The binder covers a mostly helical surface of a bacterial HEPN domain-containing protein. Exposed phenylalanines form an oily patch there, bordered by acidic side chains and by a loop carrying tyrosines, a lysine and a proline. The binder is an antibody Fv, and its heavy and light chains are each numbered sequentially. All structures and binding effects described here are computed, and none has been measured.

Target sequence: MKDEYREIAIEWLNKANSDLNFAKASFEEFDDFYSQMCILSHDAVEKYLKAYIVSCGVKPERIHDLVALLNECARLSTNPTDFKNQEEGCRKLNRYYTPLKYPSHYPIVTKEQAKEAIDTAVHISKFIKEQIGV

Starting design: VH: QVQLVQSGAEVKKPGSSVKVSCKASGGDFDVYAYSWVRQAPGQGLEYLGYIALAYGKTNYNEKFKGRVTITADKSTSTAYMELSSLRSEDTAVYYCARSLLFPPFPILLLGVWGQGTMVTVSS VL: DVVMTQSPLSLPVTLGQPASISCRSSQSLLLGEGDSFSNWFQQRPGQSPRRLIYKVSGRDSGVPDRFSGSGSGTDFTLKISRVEAEDVGVYYCMQGLQINPTFGQGTKLEIK

Folding the sequences together gives this model.
Amino acid sequence: MKDEYREIAIEWLNKANSDLNFAKASFEEFDDFYSQMCILSHDAVEKYLKAYIVSCGVKPERIHDLVALLNECARLSTNPTDFKNQEEGCRKLNRYYTPLKYPSHYPIVTKEQAKEAIDTAVHISKFIKEQIGV
Amino acid sequence: QVQLVQSGAEVKKPGSSVKVSCKASGGDFDVYAYSWVRQAPGQGLEYLGYIALAYGKTNYNEKFKGRVTITADKSTSTAYMELSSLRSEDTAVYYCARSLLFPPFPILLLGVWGQGTMVTVSS
Amino acid sequence: DVVMTQSPLSLPVTLGQPASISCRSSQSLLLGEGDSFSNWFQQRPGQSPRRLIYKVSGRDSGVPDRFSGSGSGTDFTLKISRVEAEDVGVYYCMQGLQINPTFGQGTKLEIK
Repeated sequence: MKDEYREIAIEWLNKANSDLNFAKASFEEFDDFYSQMCILSHDAVEKYLKAYIVSCGVKPERIHDLVALLNECARLSTNPTDFKNQEEGCRKLNRYYTPLKYPSHYPIVTKEQAKEAIDTAVHISKFIKEQIGV
Repeated sequence: QVQLVQSGAEVKKPGSSVKVSCKASGGDFDVYAYSWVRQAPGQGLEYLGYIALAYGKTNYNEKFKGRVTITADKSTSTAYMELSSLRSEDTAVYYCARSLLFPPFPILLLGVWGQGTMVTVSS
Repeated sequence: DVVMTQSPLSLPVTLGQPASISCRSSQSLLLGEGDSFSNWFQQRPGQSPRRLIYKVSGRDSGVPDRFSGSGSGTDFTLKISRVEAEDVGVYYCMQGLQINPTFGQGTKLEIK
């Protein structure tokens, strides 16, 4: 991986880590904000997948569909089966994408759903970091 | 547990500066904004500003702009507030407090507070 | 800046009786058309402020259930169902939605 691609991928990883770390910290502090945690988990995984695509020297598409991004990662990988194994997690998180900026438009979710979303994002985070080699 | 431990009391002369530290323990330092709030003797609470490393952002109350500087050191998990050109009116207890900043709307909730640092400005 | 106005500023209460504190903001604290964002803090004599209530009605961990918050938009209320001796102190409402967080003047709760 060229140094320039690695630097850009690290920027994406840092932004993804920030989203995920906010979700994890808010889960510990509050008995509320579960919708925001799920949205952050989706957005983190979007950035993790885009980080992998950038690490391969490719400009990621400006899309929010995690399965579509995952398929692009698989196409670029020497380990496409390992990427396809993440599909169920990506499908689960896809429902938490929202283009709407106001909290009143966020999906209504349970604490258990927020925990599942965070755990899924943590798993995919570790997987992507291993695939990039960081 | 999560704690914010501040530096000790200070006595300062008018026209000088003071720098108060706020060391965080517990939790990930980077996910929080660190705010500074002061309380003059017998008075209410007054916001000074915050720093949020994750966003590369500082914010200052306009009343104190030009006199207040808020910084942070990630390696020591410590936030700092420096107030310059001190006046007798700056005599107060200075508190640090932390908040999560939820994107996209950075809402300050001030969930954990330090013990406070008394700064006395007298000639 | 958003002005937060508390009432009353002094609140003598008989032990075991309810207490209620009002807070009004000069601007709506609604985020979009949804939730309001007001907070309540308790400062016991000689201590740092402690958050009691976040996001109108969310009770912090370790805060007794005799404390409750309510309201929307510009009008918010903190209630204590049965005042205890340990509740003596000053209570502040706060908004952190706008760029500059602002606090109410404080309400001093005393046992009469």

At the outset, heavy Leu100, Phe102 and Leu109 in CDR-H3 together cover target Phe22, Phe30 and Phe33. Light Arg51 and Lys55 form salt bridges with target Glu29 and Asp32, respectively. Each variant is built on and compared with the working design, meaning the best so far.

The first variant combines heavy L109W with light G34T and Y54K, and its predicted affinity is lower. Heavy Leu109 and the framework residue light Tyr54 both rest against target Phe30 and Phe33, and the tyrosine also hydrogen-bonds to the backbone of target Asp31. Light Gly34 has no consistent contact. The variant cannot be placed reliably on the target, so crowding by tryptophan and loss of the tyrosine ring are only possible explanations. The starting design stays.

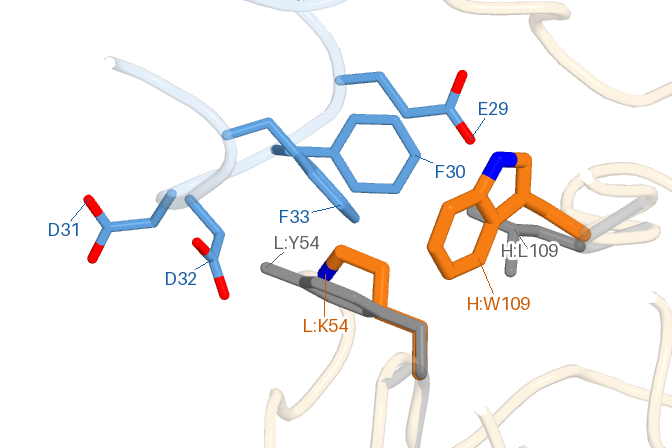
Light Y54K and heavy L109W are overlaid on the earlier pose beside target Phe30, Asp31 and Phe33, with old side chains gray, new ones orange and target residues blue. Each close-up shows one of several predicted models, with close polar atoms joined by dashes; the text follows the consensus of the predictions, so the two can differ.

Heavy A54G, in CDR-H2, leaves predicted affinity about the same. The alanine methyl touches target Phe22, while glycine makes no lasting contact. That small contact apparently contributes little, and alanine is retained.

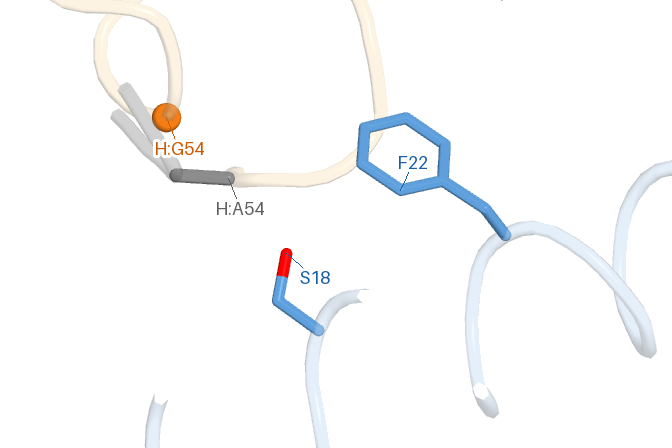
Heavy A54G is shown with target Ser18 and Phe22.

With heavy D28K, V31Y and F105G, predicted affinity is lower. In the working design's CDR-H1, heavy Asp28 hydrogen-bonds to target Asn21, and heavy Val31 lies against target Asn21 and Phe22. Heavy Phe105 in CDR-H3 covers target Lys101, Tyr102 and Pro103, a surface glycine has no side chain to fill. No dependable pose emerges to separate the effects, and none of the swaps is kept.

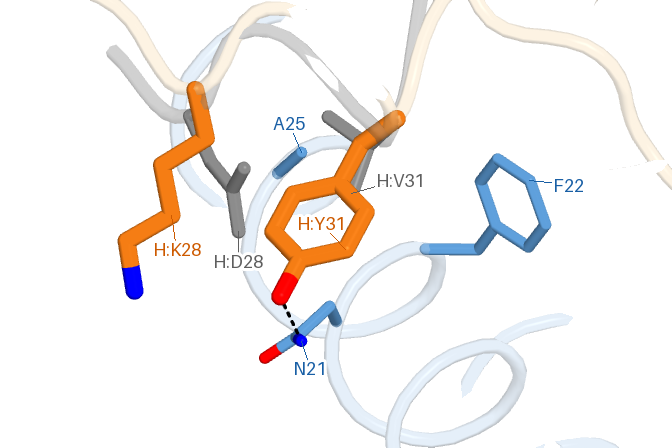
Heavy V31Y and D28K appear near target Asn21, Phe22 and Ala25.

Heavy Y32W together with light L31R and G34N also gives lower predicted affinity. Beforehand, heavy Tyr32 only grazes target Ala25 and Glu29, light Leu31 in CDR-L1 sits on target Pro103, and light Gly34 has no regular partner. A charged arginine may suit the proline's nonpolar ring less well than leucine does, but the variant's placement is too uncertain to tell. It is set aside.

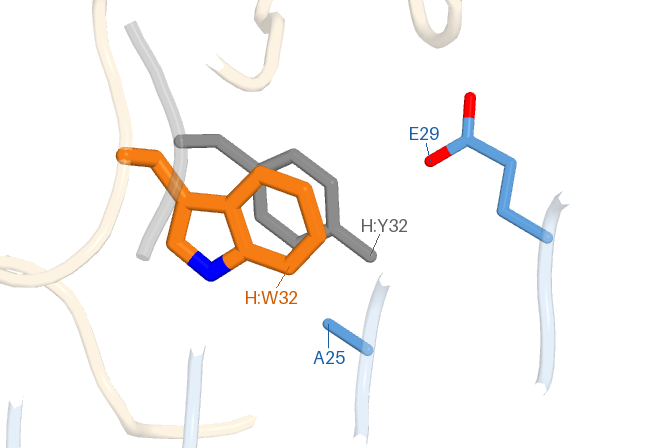
Heavy Y32W is drawn beside target Ala25 and Glu29.

The variant carrying heavy L100Q with light L31V and Y54R has far lower predicted affinity and is dropped. Heavy Leu100 had contacted target Phe22, Ala25, Ser26 and Phe30, and light Tyr54 had covered the neighbouring part of the patch. Glutamine and arginine would bring polar groups to that oily surface, while valine shortens the side chain facing target Pro103. With no trustworthy pose, these remain inferences.

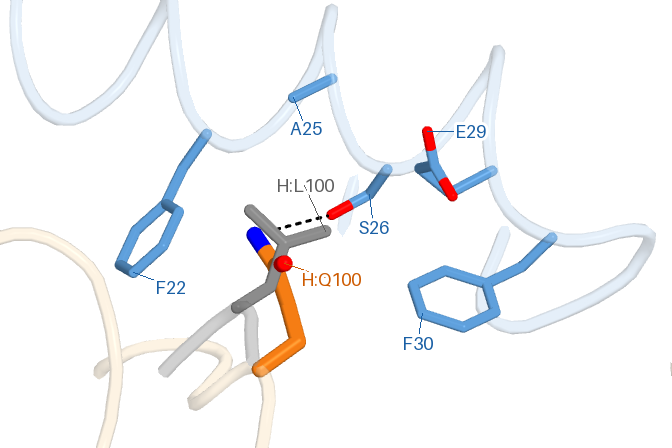
Heavy L100Q is shown among target Phe22, Ala25, Ser26, Glu29 and Phe30.

For heavy A54Y and L100F with light G34N, predicted affinity is far higher. Where alanine touched only target Phe22, heavy Tyr54 also reaches target Ser18 and Asp19, hydrogen-bonding to the latter. Heavy Phe100 keeps the leucine's contacts and adds target Glu29. Light Asn34, like the glycine before it, finds no stable partner.

Nearby, heavy Phe102 and Pro103 now meet target Phe22, and heavy Pro104 meets target Tyr106. Heavy Asp28 loses its hydrogen bond, and heavy Tyr55 leaves target Phe22. Fuller coverage of the patch by aromatic rings is a plausible cause of the gain, though no swap is tested alone. All three enter the working design.

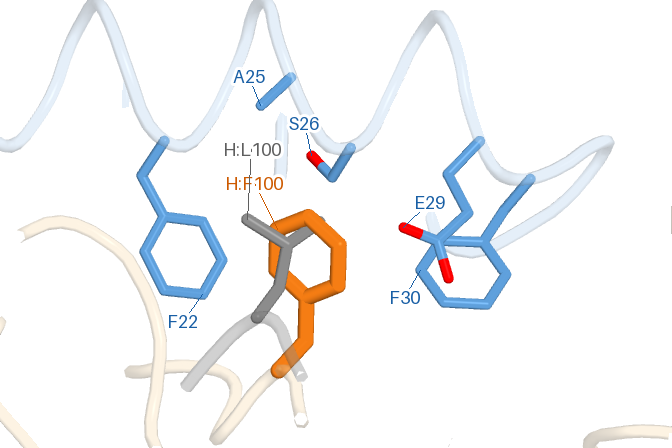
Heavy L100F is shown among target Phe22, Ala25, Ser26, Glu29 and Phe30.

Heavy P104D, alone in CDR-H3, yields higher predicted affinity. The proline's contact with target Tyr106 gives way to an aspartate that lies against target Lys101 and forms a salt bridge with it. Heavy Phe105 also picks up target Phe33. The charge pairing, the loop adjustment or both may be responsible, and the aspartate is carried forward.

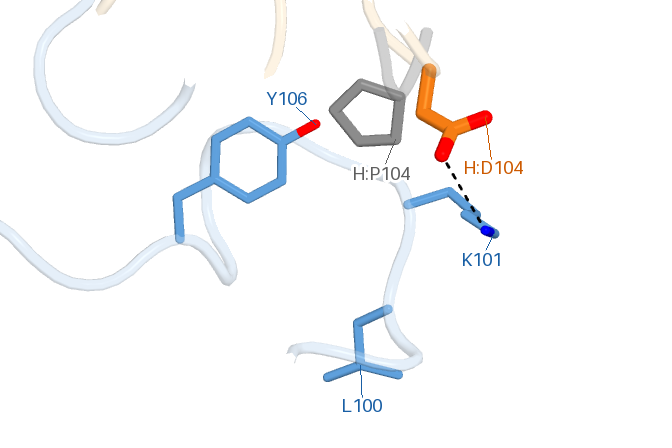
Heavy P104D appears with target Leu100, Lys101 and Tyr106.

Combining heavy F102W with light E33D and D60T results in lower predicted affinity. Tryptophan touches the same target residues as phenylalanine: Phe22, Ser26, Phe30, Phe33 and Gln36. Either acid at light position 33 just brushes target Ser104, and light Thr60 loses the aspartate's faint contact with target Glu29. These small differences do not explain the result. The working design is unchanged.

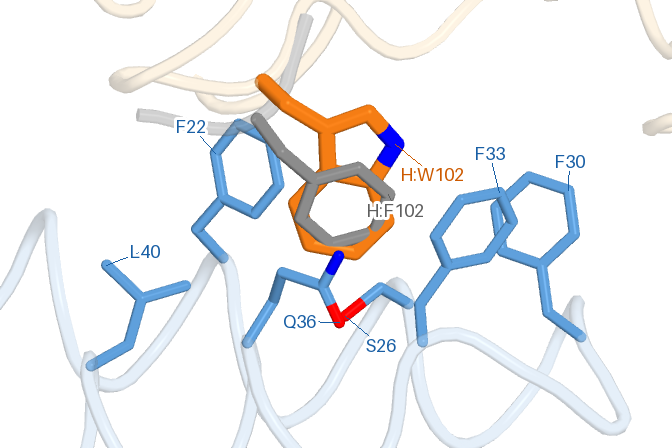
Heavy F102W is drawn with target Phe22, Ser26, Phe30, Phe33, Gln36 and Leu40.

Next come heavy V31I, D104P and L109V, and predicted affinity is far higher. Isoleucine's extra carbon extends heavy position 31 from target Asn21 and Phe22 to Ser18 as well. The restored heavy Pro104 gives up the salt bridge but now nestles against target Ile39, Lys101 and Tyr106. The shorter heavy Val109 keeps target Phe30 and releases Phe33.

Heavy Phe105 also leaves target Phe33, gaining target Tyr102 and a backbone hydrogen bond to target Tyr106, while light Leu31 reaches target Tyr102 too. Since aspartate outperformed proline as a single swap, the gain cannot simply be credited to proline. The accompanying swaps may let CDR-H3 settle differently. This variant becomes the working design.

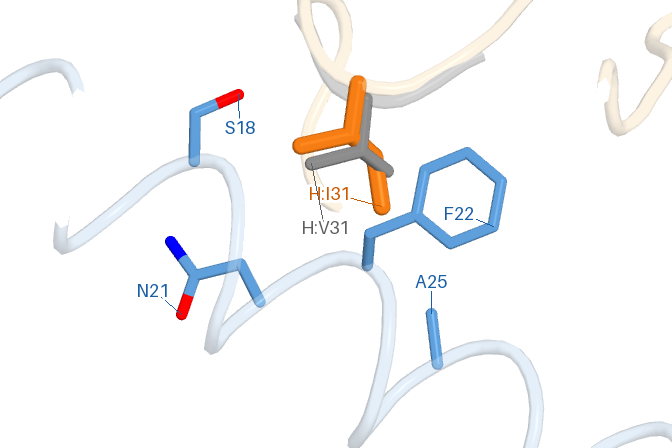
Heavy V31I is shown beside target Ser18, Asn21, Phe22 and Ala25.

Heavy P104E and F105M with light G32M produce lower predicted affinity. Heavy Glu104 only skims target Thr98 and Tyr106, without the salt bridge that aspartate made. Heavy Met105 lies against target Phe33 and Gln36, away from the phenylalanine's partners. Light Met32 takes up target Pro103, light Leu31 loses both that residue and target Tyr102, and light Arg51 adds contact with target Glu29. A looser fit around the target loop is one reading, and the swaps are discarded.

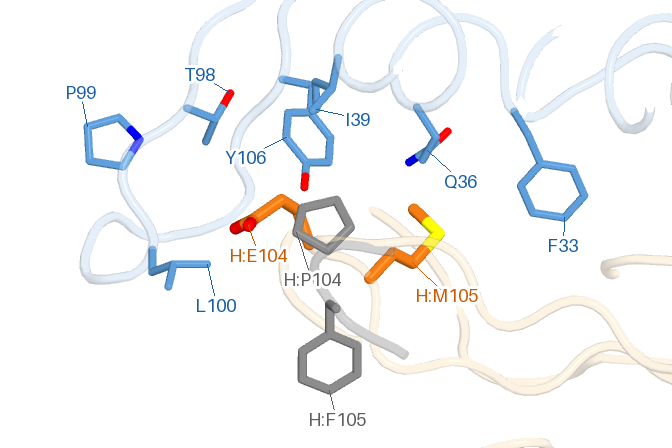
Heavy P104E and F105M appear with target residues including Phe33, Gln36, Ile39, Thr98 and Tyr106.

With light Y54R alone, predicted affinity is far lower. The tyrosine lays its ring against target Phe30 and Phe33 and hydrogen-bonds to the backbone of target Asp31, whereas the arginine variant has no reliable pose. Although acidic target residues lie close by, a positive charge apparently cannot replace that combination of ring and hydrogen bond. Tyrosine stays.

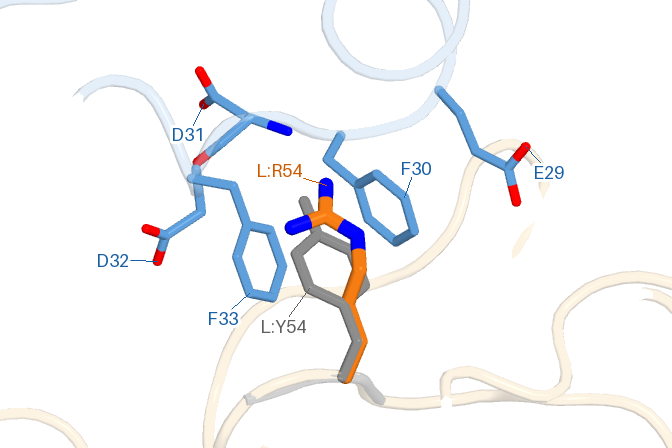
Light Y54R is overlaid on the earlier pose beside target Glu29 through Phe33.

A variant with heavy I31V, P103K and F105L comes out lower in predicted affinity. Heavy Val31 no longer reaches target Ser18. Heavy Lys103 keeps target Leu40 and forms a salt bridge with target Asp19, but it loses target Phe22 and approaches the like charge of target Lys47. Heavy Leu105 retains the backbone hydrogen bond while trading target Tyr102 for Lys101. Light Leu31 also loses target Tyr102, though light Phe37 gains target Phe33. Lost nonpolar contact and repulsion may outweigh the new bridge, and nothing is carried forward.

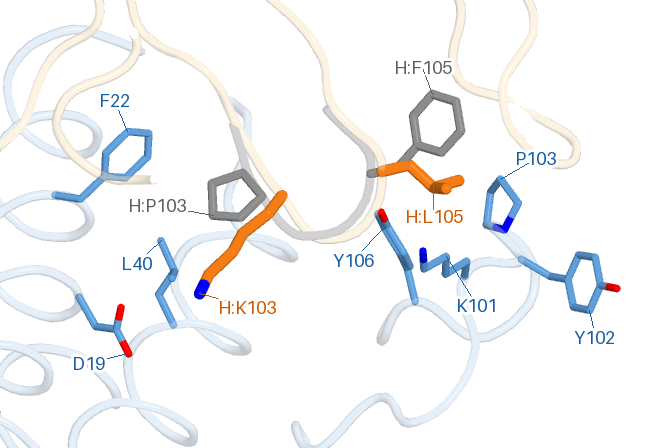
Heavy F105L and P103K are drawn with target residues including Asp19, Phe22, Leu40, Lys101 and Tyr102.

The single swap heavy L101Y makes predicted affinity far lower. Leucine and tyrosine alike make only glancing contact with target Phe22, but their CDR-H3 neighbours change. Heavy Pro103 loses target Phe22 and Leu40, and heavy Pro104 loses target Ile39, while heavy Phe105 gains packing against target Tyr106. The larger ring probably alters the loop's shape, and leucine is retained.

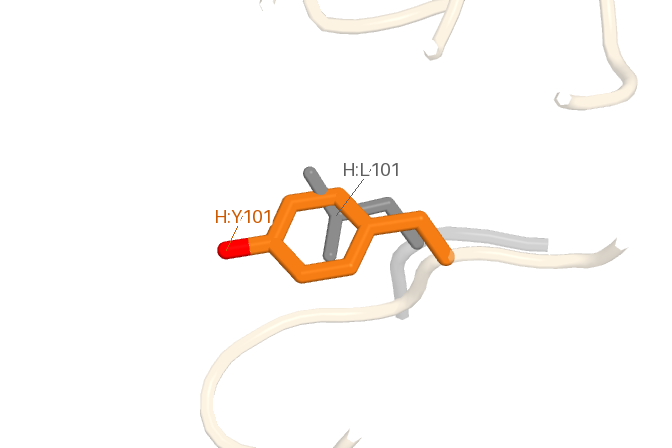
Heavy L101Y is shown with no target residue near enough to draw.

After light F37Y in CDR-L1, predicted affinity is essentially unchanged. Either ring only brushes target Phe33, and the added hydroxyl finds no partner on the target. The working design keeps phenylalanine.

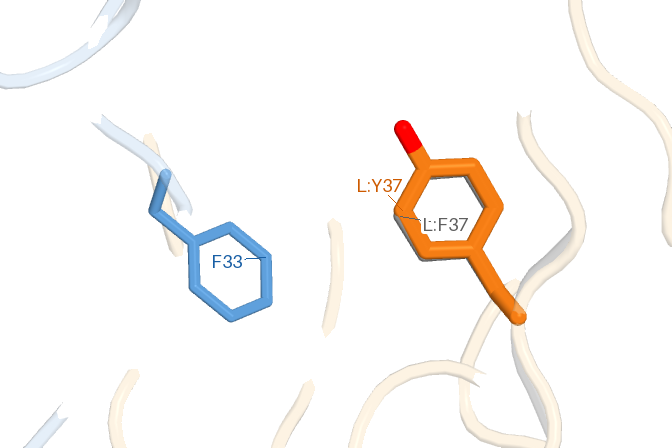
Light F37Y appears next to target Phe33.

Heavy D30S, P104S and F105L together give lower predicted affinity. Heavy position 30 has no persistent contact either way. Heavy Ser104 makes a backbone hydrogen bond to target Tyr106 but lacks the proline's packing. Heavy Leu105 touches target Gln36, Pro103 and Tyr106 without the earlier hydrogen bond, and neither it nor light Leu31 holds target Tyr102. Reduced coverage of the target loop may be the cost, and the variant is not adopted.

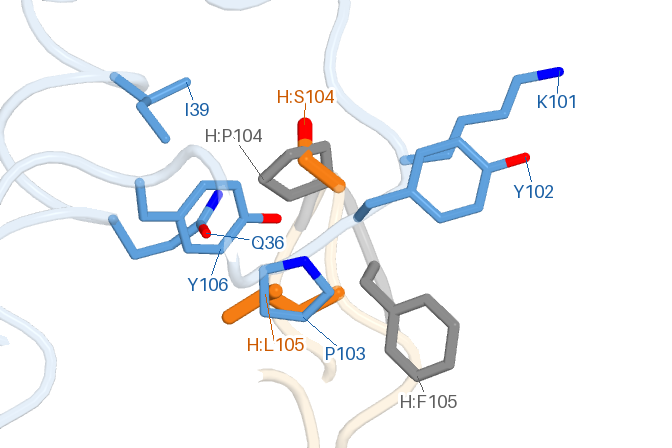
Heavy F105L and P104S are shown with target Gln36, Ile39, Lys101, Tyr102, Pro103 and Tyr106.

When heavy P104I joins light L31N and G32L, predicted affinity is lower. Heavy Ile104 is well engaged, meeting target Gln36, Ile39, Leu100 and Tyr106 and making a backbone hydrogen bond to that glutamine. However, heavy Phe105 loses target Tyr102 and its bond to target Tyr106. Light Asn31 drops the leucine's contacts with target Tyr102 and Pro103, and light Leu32 recovers only the latter. The losses seem to exceed the gains, and the working design stands.

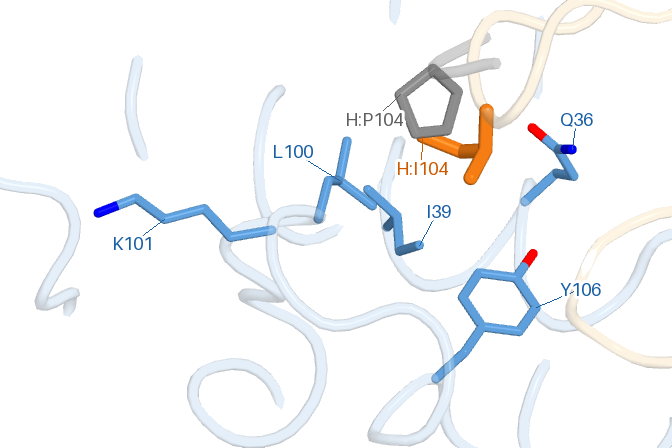
Heavy P104I is drawn among target Gln36, Ile39, Leu100, Lys101 and Tyr106.

Heavy Y32V, F100Y and P104M lead to far lower predicted affinity. Heavy Val32 loses a marginal contact with target Ala25. Heavy Tyr100 keeps the phenylalanine's partners, though its hydroxyl could be costly to bury. Heavy Met104 touches target Gln36 and Ile39 but leaves target Lys101 and Tyr106. Again heavy Phe105 loses its backbone hydrogen bond and light Leu31 loses target Tyr102. No single swap can be blamed, and none is kept.

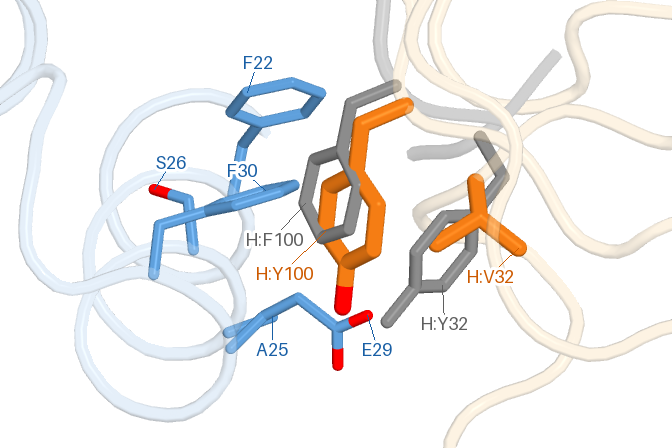
Heavy F100Y and Y32V appear with target Phe22, Ala25, Ser26, Glu29 and Phe30.

The best design overall carries heavy V31I, A54Y, L100F and L109V plus light G34N, with heavy position 104 back at its original proline. Its predicted affinity is far higher than that of the starting design, and its interface is modelled with confidence.

Final design: VH: QVQLVQSGAEVKKPGSSVKVSCKASGGDFDIYAYSWVRQAPGQGLEYLGYIALYYGKTNYNEKFKGRVTITADKSTSTAYMELSSLRSEDTAVYYCARSFLFPPFPILVLGVWGQGTMVTVSS VL: DVVMTQSPLSLPVTLGQPASISCRSSQSLLLGENDSFSNWFQQRPGQSPRRLIYKVSGRDSGVPDRFSGSGSGTDFTLKISRVEAEDVGVYYCMQGLQINPTFGQGTKLEIK

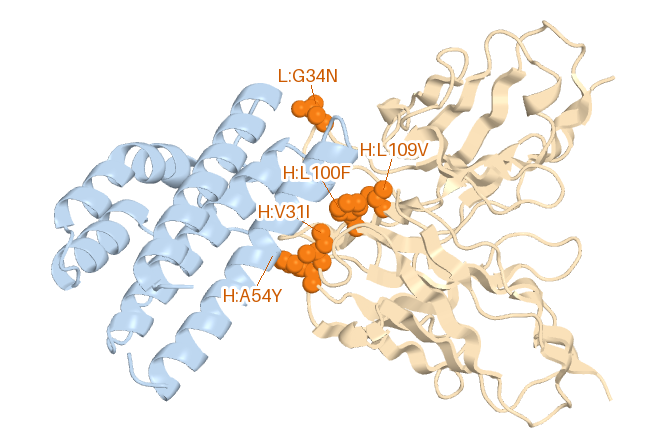
The whole final complex shows the target in pale blue and the binder in pale orange, with side chains that differ from the start as orange spheres.

The predictions favor a binder that covers target Phe22, Phe30 and Phe33 with aromatic and other nonpolar side chains. Heavy Phe100 and Phe102 form the centre, supported by aliphatic residues at heavy positions 31 and 109. Tyrosines suit the margins, where they can both pack and hydrogen-bond: heavy Tyr54 toward target Asp19, and light Tyr54, the more directly tested, toward the backbone of target Asp31. Positive charges sit on the acidic rim, with heavy Arg98 and light Arg51 paired to target Glu29 and light Lys55 to target Asp32.

Toward target Ile39, Leu40 and the loop from Lys101 to Tyr106, the favored arrangement uses heavy Pro103, Pro104 and Phe105 with light Leu31, although aspartate at heavy 104 is preferred in one earlier setting. The clearest things to avoid are arginine at light 54 and tyrosine at heavy 101, a position that seems to matter through loop shape. With less certainty, because those swaps come in groups, the predictions also disfavor polar groups at heavy 100 and changes that uncover target Tyr102, even when they add a salt bridge or hydrogen bond elsewhere.